The site on this Lrp/AsnC family transcriptional regulator, from a Candidatus Bathyarchaeota archaeon, posed a mixed chemical problem. A helix, a short loop and a strand put leucines among charges of both signs, so a binder had to cover hydrophobic surface while accommodating the polar groups around it. All structures and outcomes here are a structural model's predictions, likely but never checked by experiment.

Target: MLSYVLLKVKPGYDRKVLQELSELTQVKEAETVYGEYDLIVKVDIETLDDLDDFVFNTLRKIAGIEKTTTLLTSEILGEETDVTK

Starting nanobody: QVQLVESGGGLVQPGGSLRLSCAASGSTAEYNKRGWYRQAPGKQRELVAHIGSRGGTNYADSVKGRFTISRDNAKNTVYLQMNSLKPEDTAVYYCNEEAFDVNFDRGTLRLIYESWGQGTQVTVSS

Predicted complex (target, then binder):
């Protein structure tokens, strides 16, 4: 399951945060963005419960991250034949 | 790209131990994540353990406390020490590498390639 997490990063922590992200097995991509947030991070995690645990117990513990917002993608997989319920 | 070669699989009794090795040859990225996955008959491939280039580890819950992943960067080799083996650990074990490009000036991290070994059988049986 692919999801995105927006990060707000303290000034001066951009390099450290990117290095920490490069060590996390759940992280597949990261890119600098402009606006309220500083980075968008693509993560691949199987379940929403594991995603929540990753955000709160891993991402938010990285020094220099001030704020996170998780974006779930619209479900293209909802077109699978399992939509019966 | 990198070529990965597993070794160390075999037949072992319940409660026994095995050490798997995964040697990498060819060009390696400065930023990479190496690990082990396993696939039992009739099941999907699942993560067992990962290790980052600076030594950060992550384990599946089913193996925590029993398995230890480590790496020797000088030998370009990753190890999986498997202790207290159970019949449920019976599977083909695959080593894996994800290579990343990290650009600190642009602020990007991107996967460049993923490589897999051919697999090594681990059988835990009386």

Numbering runs sequentially along each chain rather than by an antibody scheme. Substituted residues are the binder's, and the residues they touch are the target's. Each trial was made on the best design up to that point, the parent sequence.

## Trial 1

In CDR3, Thr108 to Gln changed a residue resting against target Glu31, and Leu111 to Met one that grazed Lys28. On the target, the pair was a probable wash and was not kept. Gln108 only brushed Leu18, Ala30 and Glu31, while Met111 stayed marginal, suggesting that neither position contributed much.

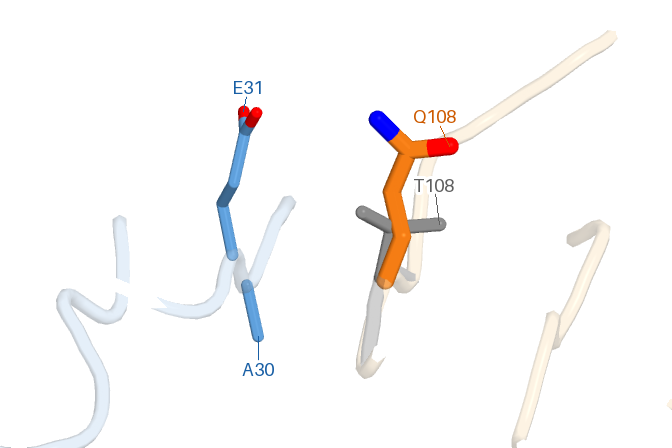
Thr108 to Gln by target Ala30 and Glu31, with the old side chain gray, the new one orange and target residues blue. Each close-up shows one of several predicted models, with close polar atoms joined by dashes; the discussion ignores those that don't recur across predictions.

## Trial 2

Asn58 to Lys replaced a CDR2 hydrogen bond partner of target Thr25, and Glu98 to Pro removed CDR3's salt bridge to Lys28. Together they were likely very detrimental to binding. The model could not place the variant reliably; the missing acid, added positive charge or proline's backbone constraint could each have been responsible.

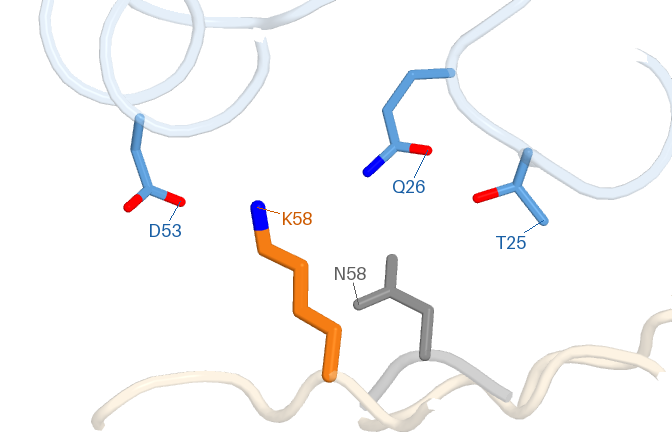
Asn58 to Lys near target Thr25, Gln26 and Asp53.

## Trial 3

Arg54 to Lys, Gly107 to Leu and Leu109 to Ile came together. Arg54 contacted target Glu23, Gly107 hydrogen-bonded through its backbone to Thr32, and Leu109 lay against Leu21, Ser22, Glu29 and Ala30.

The variant performed better in the model and became the parent sequence. Lys54 kept the Glu23 contacts. Leu107 traded the hydrogen bonds for packing against Asp14, Arg15 and Thr32, while Ile109 added Leu18 and retained a backbone pairing with Ala30. Binder Asp105 also gained a salt bridge to target Arg15. Fuller coverage of the helix plausibly outweighed the lost bonds.

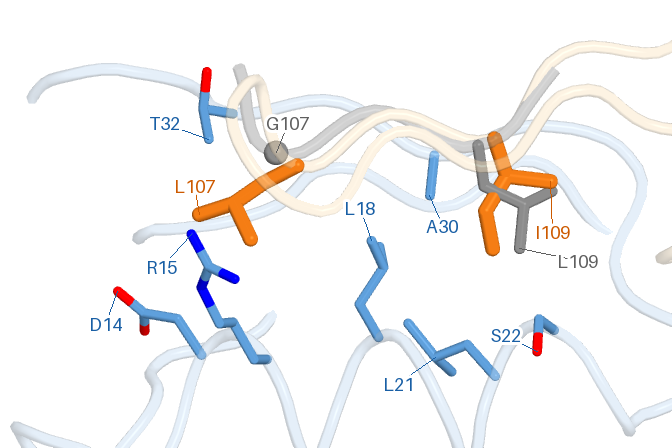
Leu109 to Ile and Gly107 to Leu among target Asp14, Arg15, Leu18, Leu21, Ser22, Ala30 and Thr32.

## Trial 4

Phe100 to Gly stripped a ring from target Lys28, Leu107 to Phe enlarged the residue on Asp14, Arg15 and Thr32, and Arg110 to Thr changed one that here only skimmed Lys28. Predicted affinity moved downward. Gly100 made no lasting contact, Phe107 lay on Asp14 and Leu18, and the Arg15 salt bridge disappeared. Uncovering the lysine's hydrocarbon stem may have been part of the cost.

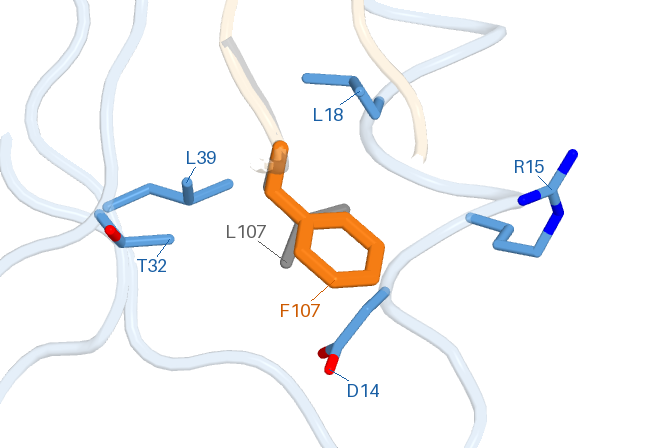
Leu107 to Phe near target Asp14, Arg15, Leu18 and Thr32.

## Trial 5

Gly52 to Ala and Gly56 to Thr added side chains to CDR2 where both glycines had scarcely reached target Thr25. Affinity probably increased, and both were carried forward. Each new residue packed against Glu23, Thr56 hydrogen-bonded to it through side chain and backbone, and binder Gly55 added a backbone bond. Small side chains apparently completed a polar cradle around this glutamate.

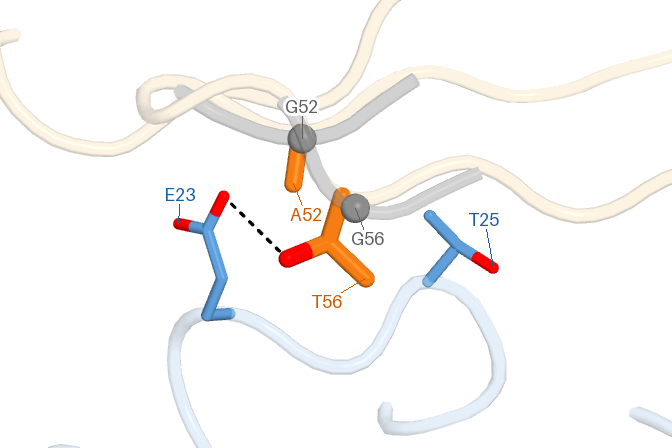
Gly56 to Thr and Gly52 to Ala beside target Glu23 and Thr25.

## Trial 6

Gly55 to Asn altered a backbone partner of target Glu23, Ile109 to Val shortened the residue between helix and strand, and Leu111 to Ile changed a fringe contact with Lys28. Taken together, they appeared to disfavor binding. Asn55 lost the hydrogen bond, and Val109 kept only Leu18 and Ala30, probably underfilling its space.

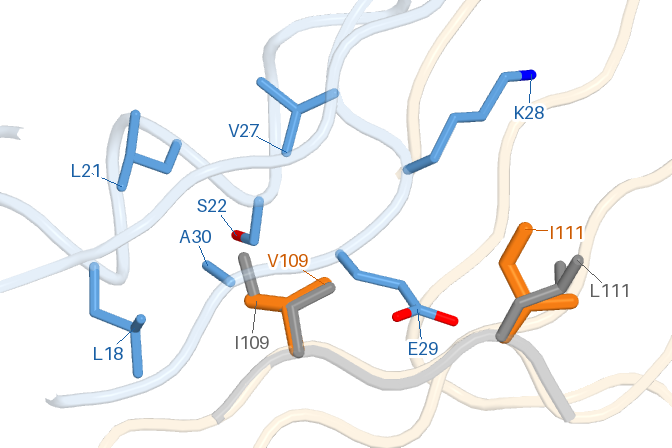
Ile109 to Val and Leu111 to Ile near target Leu18, Leu21, Ser22, Lys28, Glu29 and Ala30.

## Trial 7

This trial combined Lys33 to Asn in CDR1, Asn58 to Leu and Leu107 to Tyr. Lys33 had hydrogen-bonded to the backbone of target Leu24 and Val27, Asn58 had touched Thr25 and Gln26, and Leu107 had covered Asp14, Arg15 and Thr32.

The set was a probable wash, leaving the parent sequence in place. Asn33 bonded to the Thr25 backbone instead, Leu58 leaned on Gln26, and Tyr107 added Leu18, while the Arg15 salt bridge was lost. Gains and losses may have cancelled.

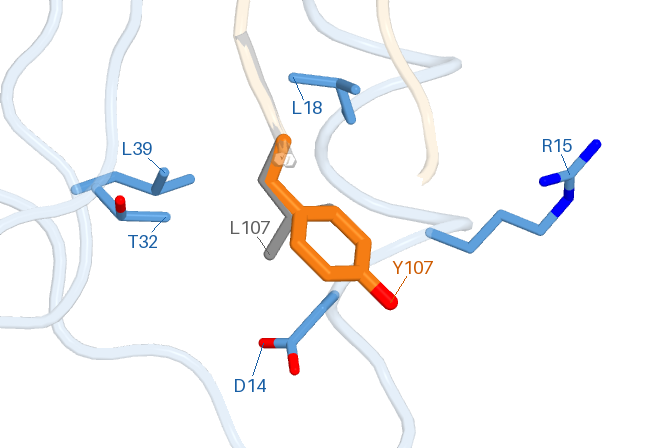
Leu107 to Tyr near target Asp14, Arg15, Leu18 and Thr32.

## Trial 8

Phe100 to Leu replaced the ring on target Lys28, and Asp105 to Ile removed the acid paired with Arg15. The pair was likely detrimental to binding. Leu100 hardly reached Lys28, and Ile105 had no stable partner. As in trial 4, both contacts weakened at once, so their shares of the loss could not be separated.

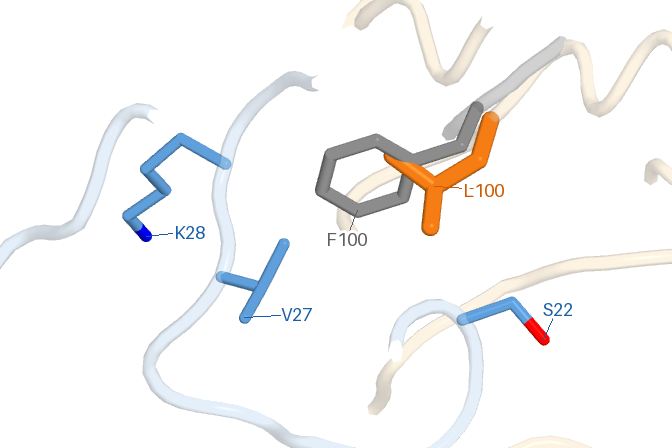
Phe100 to Leu near target Ser22, Val27 and Lys28.

## Trial 9

Thr56 to Gln, Glu98 to Val and Leu107 to Met changed the partners of target Glu23, of Lys28, and of Asp14, Arg15 and Thr32, respectively. The variant performed far worse than the parent sequence in the model. Met107 still packed against the helix, but Gln56 gave up its hydrogen bonds and Val98 could form no salt bridge. Disrupting two polar anchors was the likely cause.

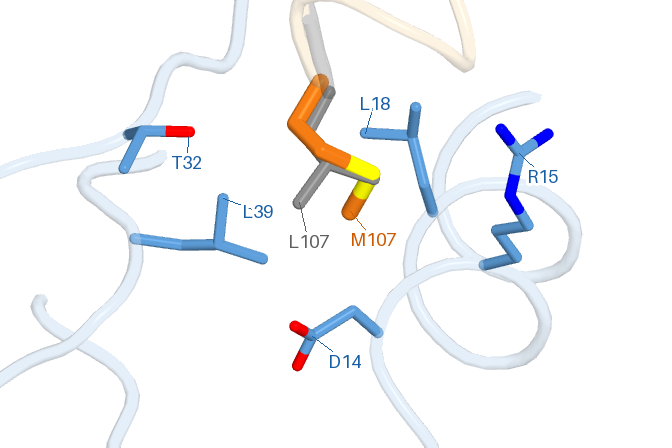
Leu107 to Met near target Asp14, Arg15, Leu18 and Thr32.

## Trial 10

Lys33 to Arg modified the donor to the target's Leu24 and Val27 backbone, and Phe100 to Tyr added a hydroxyl to the ring on Lys28. Predicted affinity did not move, and neither was kept. Tyr100 preserved the packing. Arg33 gained a bond to the Ser22 backbone but put its charge near Lys28, perhaps offsetting the gain.

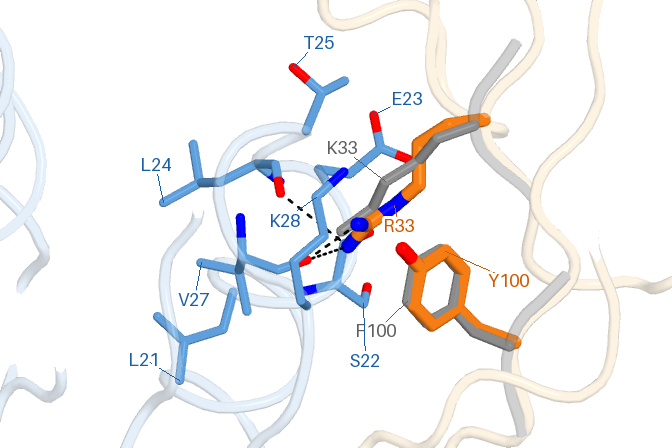
Lys33 to Arg and Phe100 to Tyr along target Ser22, Leu24, Thr25, Val27 and Lys28.

## Trial 11

His50 to Gln changed a CDR2 contact with target Thr25, Arg110 to Glu reversed a charge then paired with Glu31, and Leu111 to Asp put an acid at the fringe near Lys28. Affinity probably decreased. Gln50 still met Thr25, but Glu110 lost contact and Asp111 sat close to Glu29. The strand's glutamates presumably repelled the new acids.

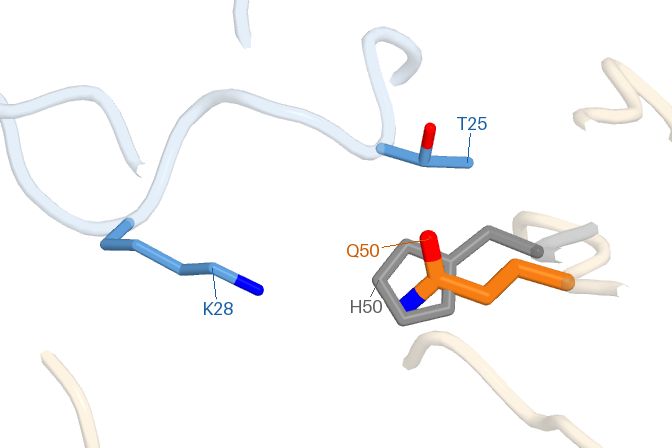
His50 to Gln near target Thr25 and Lys28.

## Trial 12

Ala52 to Ser and Thr56 to Gly altered two contacts with target Glu23, while Ile109 to Leu restored the original residue between helix and strand. The combination appeared to disfavor binding. Ser52 gained a hydrogen bond to Glu23, but binder Gly55 and Gly56 lost theirs, and Leu109 missed Leu18 and Leu21. This probably undid part of the earlier gains.

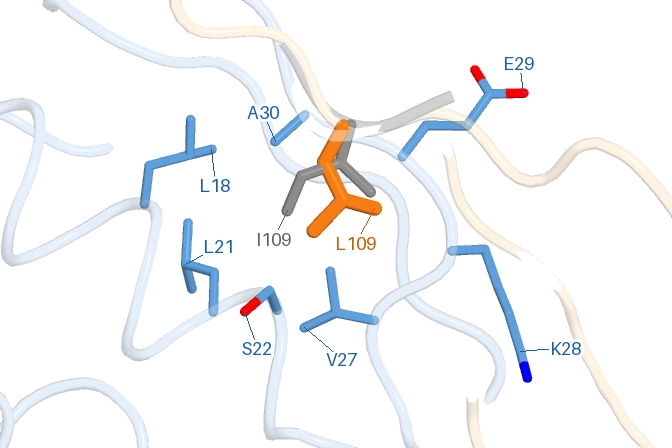
Ile109 to Leu among target Leu18, Leu21, Ser22, Val27, Glu29 and Ala30.

## Trial 13

Thr56 to Ile removed a hydroxyl bonded to target Glu23, Glu98 to Asp shortened the partner of Lys28, and Arg106 to Pro changed a residue just brushing Thr32. The result was a probable impairment. Asp98 held the salt bridge and binder Leu107 gained backbone bonds to Thr32, but the Arg15 salt bridge went. Ile56 touched Glu23 without hydrogen bonding, suggesting that shape alone could not replace threonine.

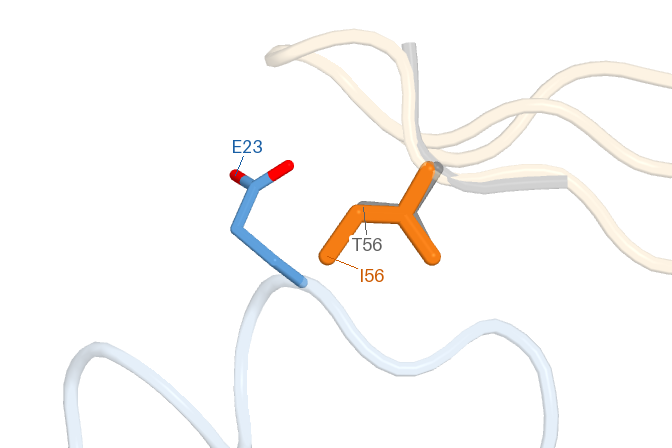
Thr56 to Ile beside target Glu23.

## Trial 14

Ala52 to Asn enlarged a contact with target Glu23, Ile109 to Phe put a ring between helix and strand, and Arg110 to Lys changed the partner of Glu31. These were likely very detrimental to binding. Lys110 kept the salt bridge, but Phe109 left Leu18 and Leu21, reaching Val27 and Lys28 instead. Asn52 bonded to the Glu23 backbone while binder Lys54 and Gly55 lost their bonds. One or both larger residues may have fitted poorly.

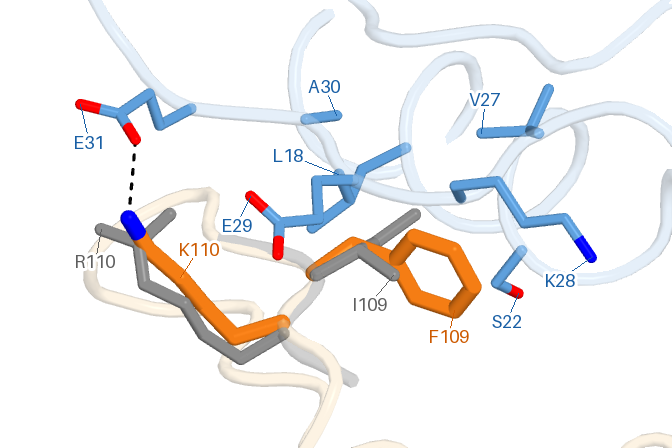
Ile109 to Phe and Arg110 to Lys near target Leu18, Ser22, Val27, Lys28, Ala30 and Glu31.

## Trial 15

Lys54 to Pro affected a backbone bond to target Glu23, Glu98 to Ala removed the Lys28 salt bridge, and Ile109 to Val trimmed the contact with Leu18, Leu21 and Ser22. The variant performed far worse in the model, which found no dependable binding arrangement. Proline lacks a backbone NH, so three anchors may have suffered together.

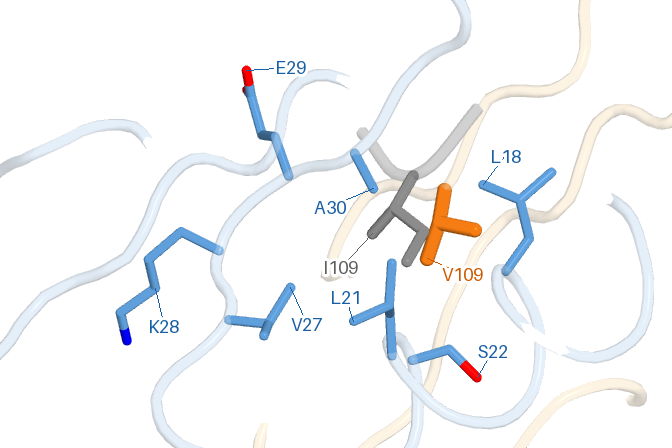
Ile109 to Val among target Leu18, Leu21, Ser22, Glu29 and Ala30.

## Trial 16

Thr28 to Ile changed a CDR1 residue with no lasting target contact. With it came Lys33 to Arg, facing the target's Leu24 and Val27 backbone, and Asn58 to Tyr, facing Thr25 and Gln26. Predicted affinity moved upward, and all three entered the parent sequence.

Ile28 remained out of contact, Arg33 again added the Ser22 backbone, Tyr58 lay against Thr25, and binder His50 gained a hydrogen bond to that threonine. Since Arg33 had brought no net gain in trial 10, Tyr58 was a plausible contributor, though not an isolated one.

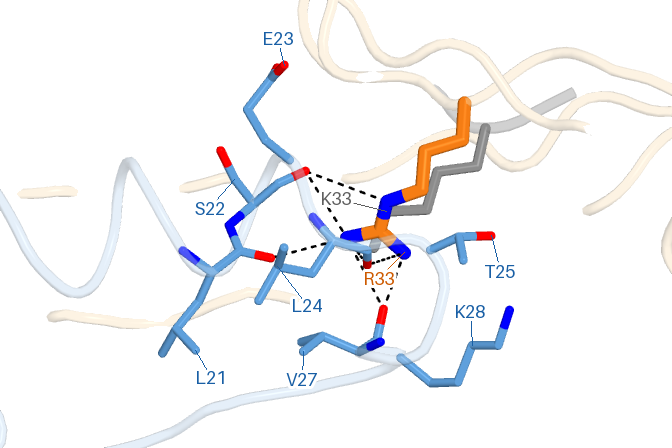
Lys33 to Arg along target Ser22, Leu24, Thr25, Val27 and Lys28.

## Trial 17

Tyr58 to Asn took the ring off target Thr25, and Asp105 to Glu lengthened an acid that by now only grazed Arg15. Affinity probably decreased. Asn58 made faint contacts, Glu105 made no steady ones, and binder His50 lost its bond to Thr25. This fitted the idea that tyrosine supported the interface around that threonine.

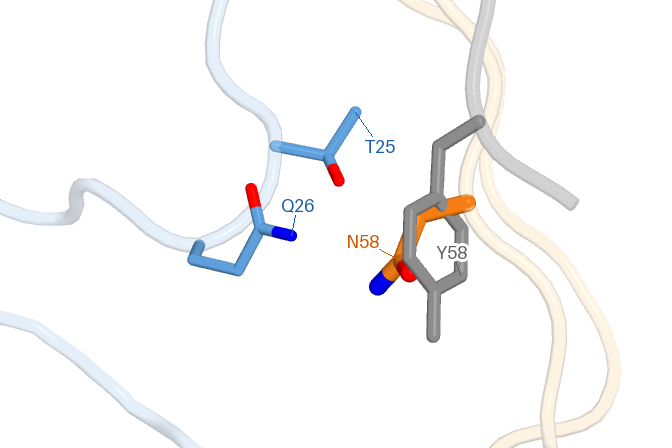
Tyr58 to Asn beside target Thr25 and Gln26.

## Trial 18

Ala52 to Asn and Thr56 to Tyr enlarged two residues on target Glu23, and Glu98 to Val removed the partner of Lys28. Together they appeared to disfavor binding strongly. Asn52 scarcely met Glu23, Tyr56 touched it without hydrogen bonding, and Val98 lost contact. Crowding in CDR2 may have compounded the missing salt bridge.

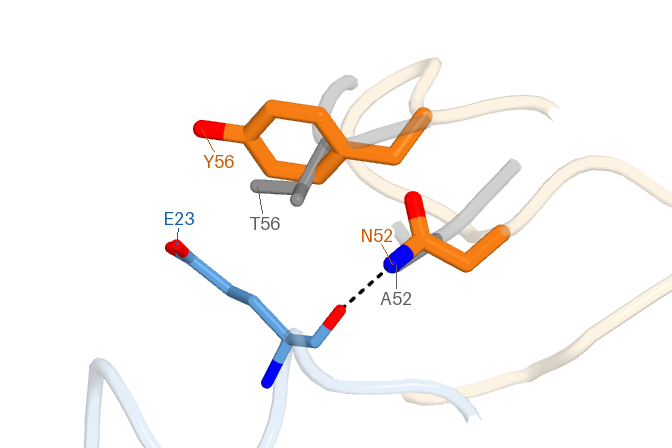
Thr56 to Tyr and Ala52 to Asn beside target Glu23.

## Trial 19

Ala52 to Gly, Val102 to Ser and Thr108 to Gln changed contacts with target Glu23, Leu18 and Glu31, respectively. They were a probable severe impairment, and the model gave no trustworthy complex to explain it. Gln108 had been tolerated in trial 1, which pointed tentatively to lost nonpolar packing at the other two positions.

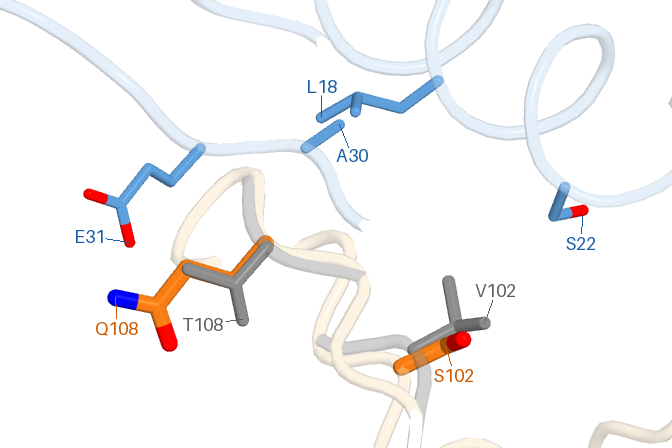
Thr108 to Gln and Val102 to Ser near target Leu18, Ser22, Ala30 and Glu31.

## The resulting design

The best design came from trial 16 and also carried the substitutions of trials 3 and 5. It was predicted to bind far better than the starting nanobody, with a confidently modelled interface.

Final sequence: QVQLVESGGGLVQPGGSLRLSCAASGSIAEYNRRGWYRQAPGKQRELVAHIASKGTTYYADSVKGRFTISRDNAKNTVYLQMNSLKPEDTAVYYCNEEAFDVNFDRLTIRLIYESWGQGTQVTVSS

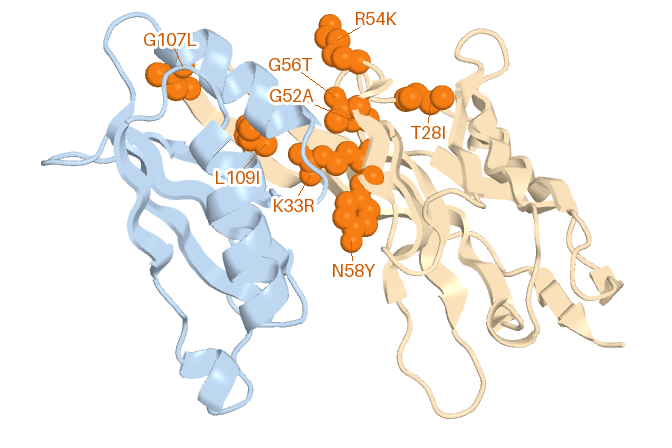
The final complex, with the target pale blue, the binder pale orange and side chains that differ from the start as orange spheres.

## What this target wants

Every trial changed several residues, so preferences at single positions remain inferences. In CDR3, the predictions favored hydrophobic cover for the target helix from Val102, Phe104, Leu107 and especially Ile109, which reached target Leu18 and Leu21 while pairing with the Ala30 backbone. Target Lys28 was best served by an acid at binder position 98, preferably Glu, and an aromatic ring at 100. Binder Arg110 complemented target Glu31.

In CDR2, they favored compact Ala52 and Thr56, with backbone hydrogen bonds from positions 53 to 56 surrounding target Glu23, and His50 and Tyr58 against target Thr25. In CDR1, position 33 suited a hydrogen bond donor to the target loop's backbone.

The predictions argued against losing the acid at binder position 98, which accompanied a large drop every time. They also disfavored bulk at 52, losing the threonine at 56, a smaller or aromatic residue at 109, and acids at 110 and 111 facing the target's glutamates.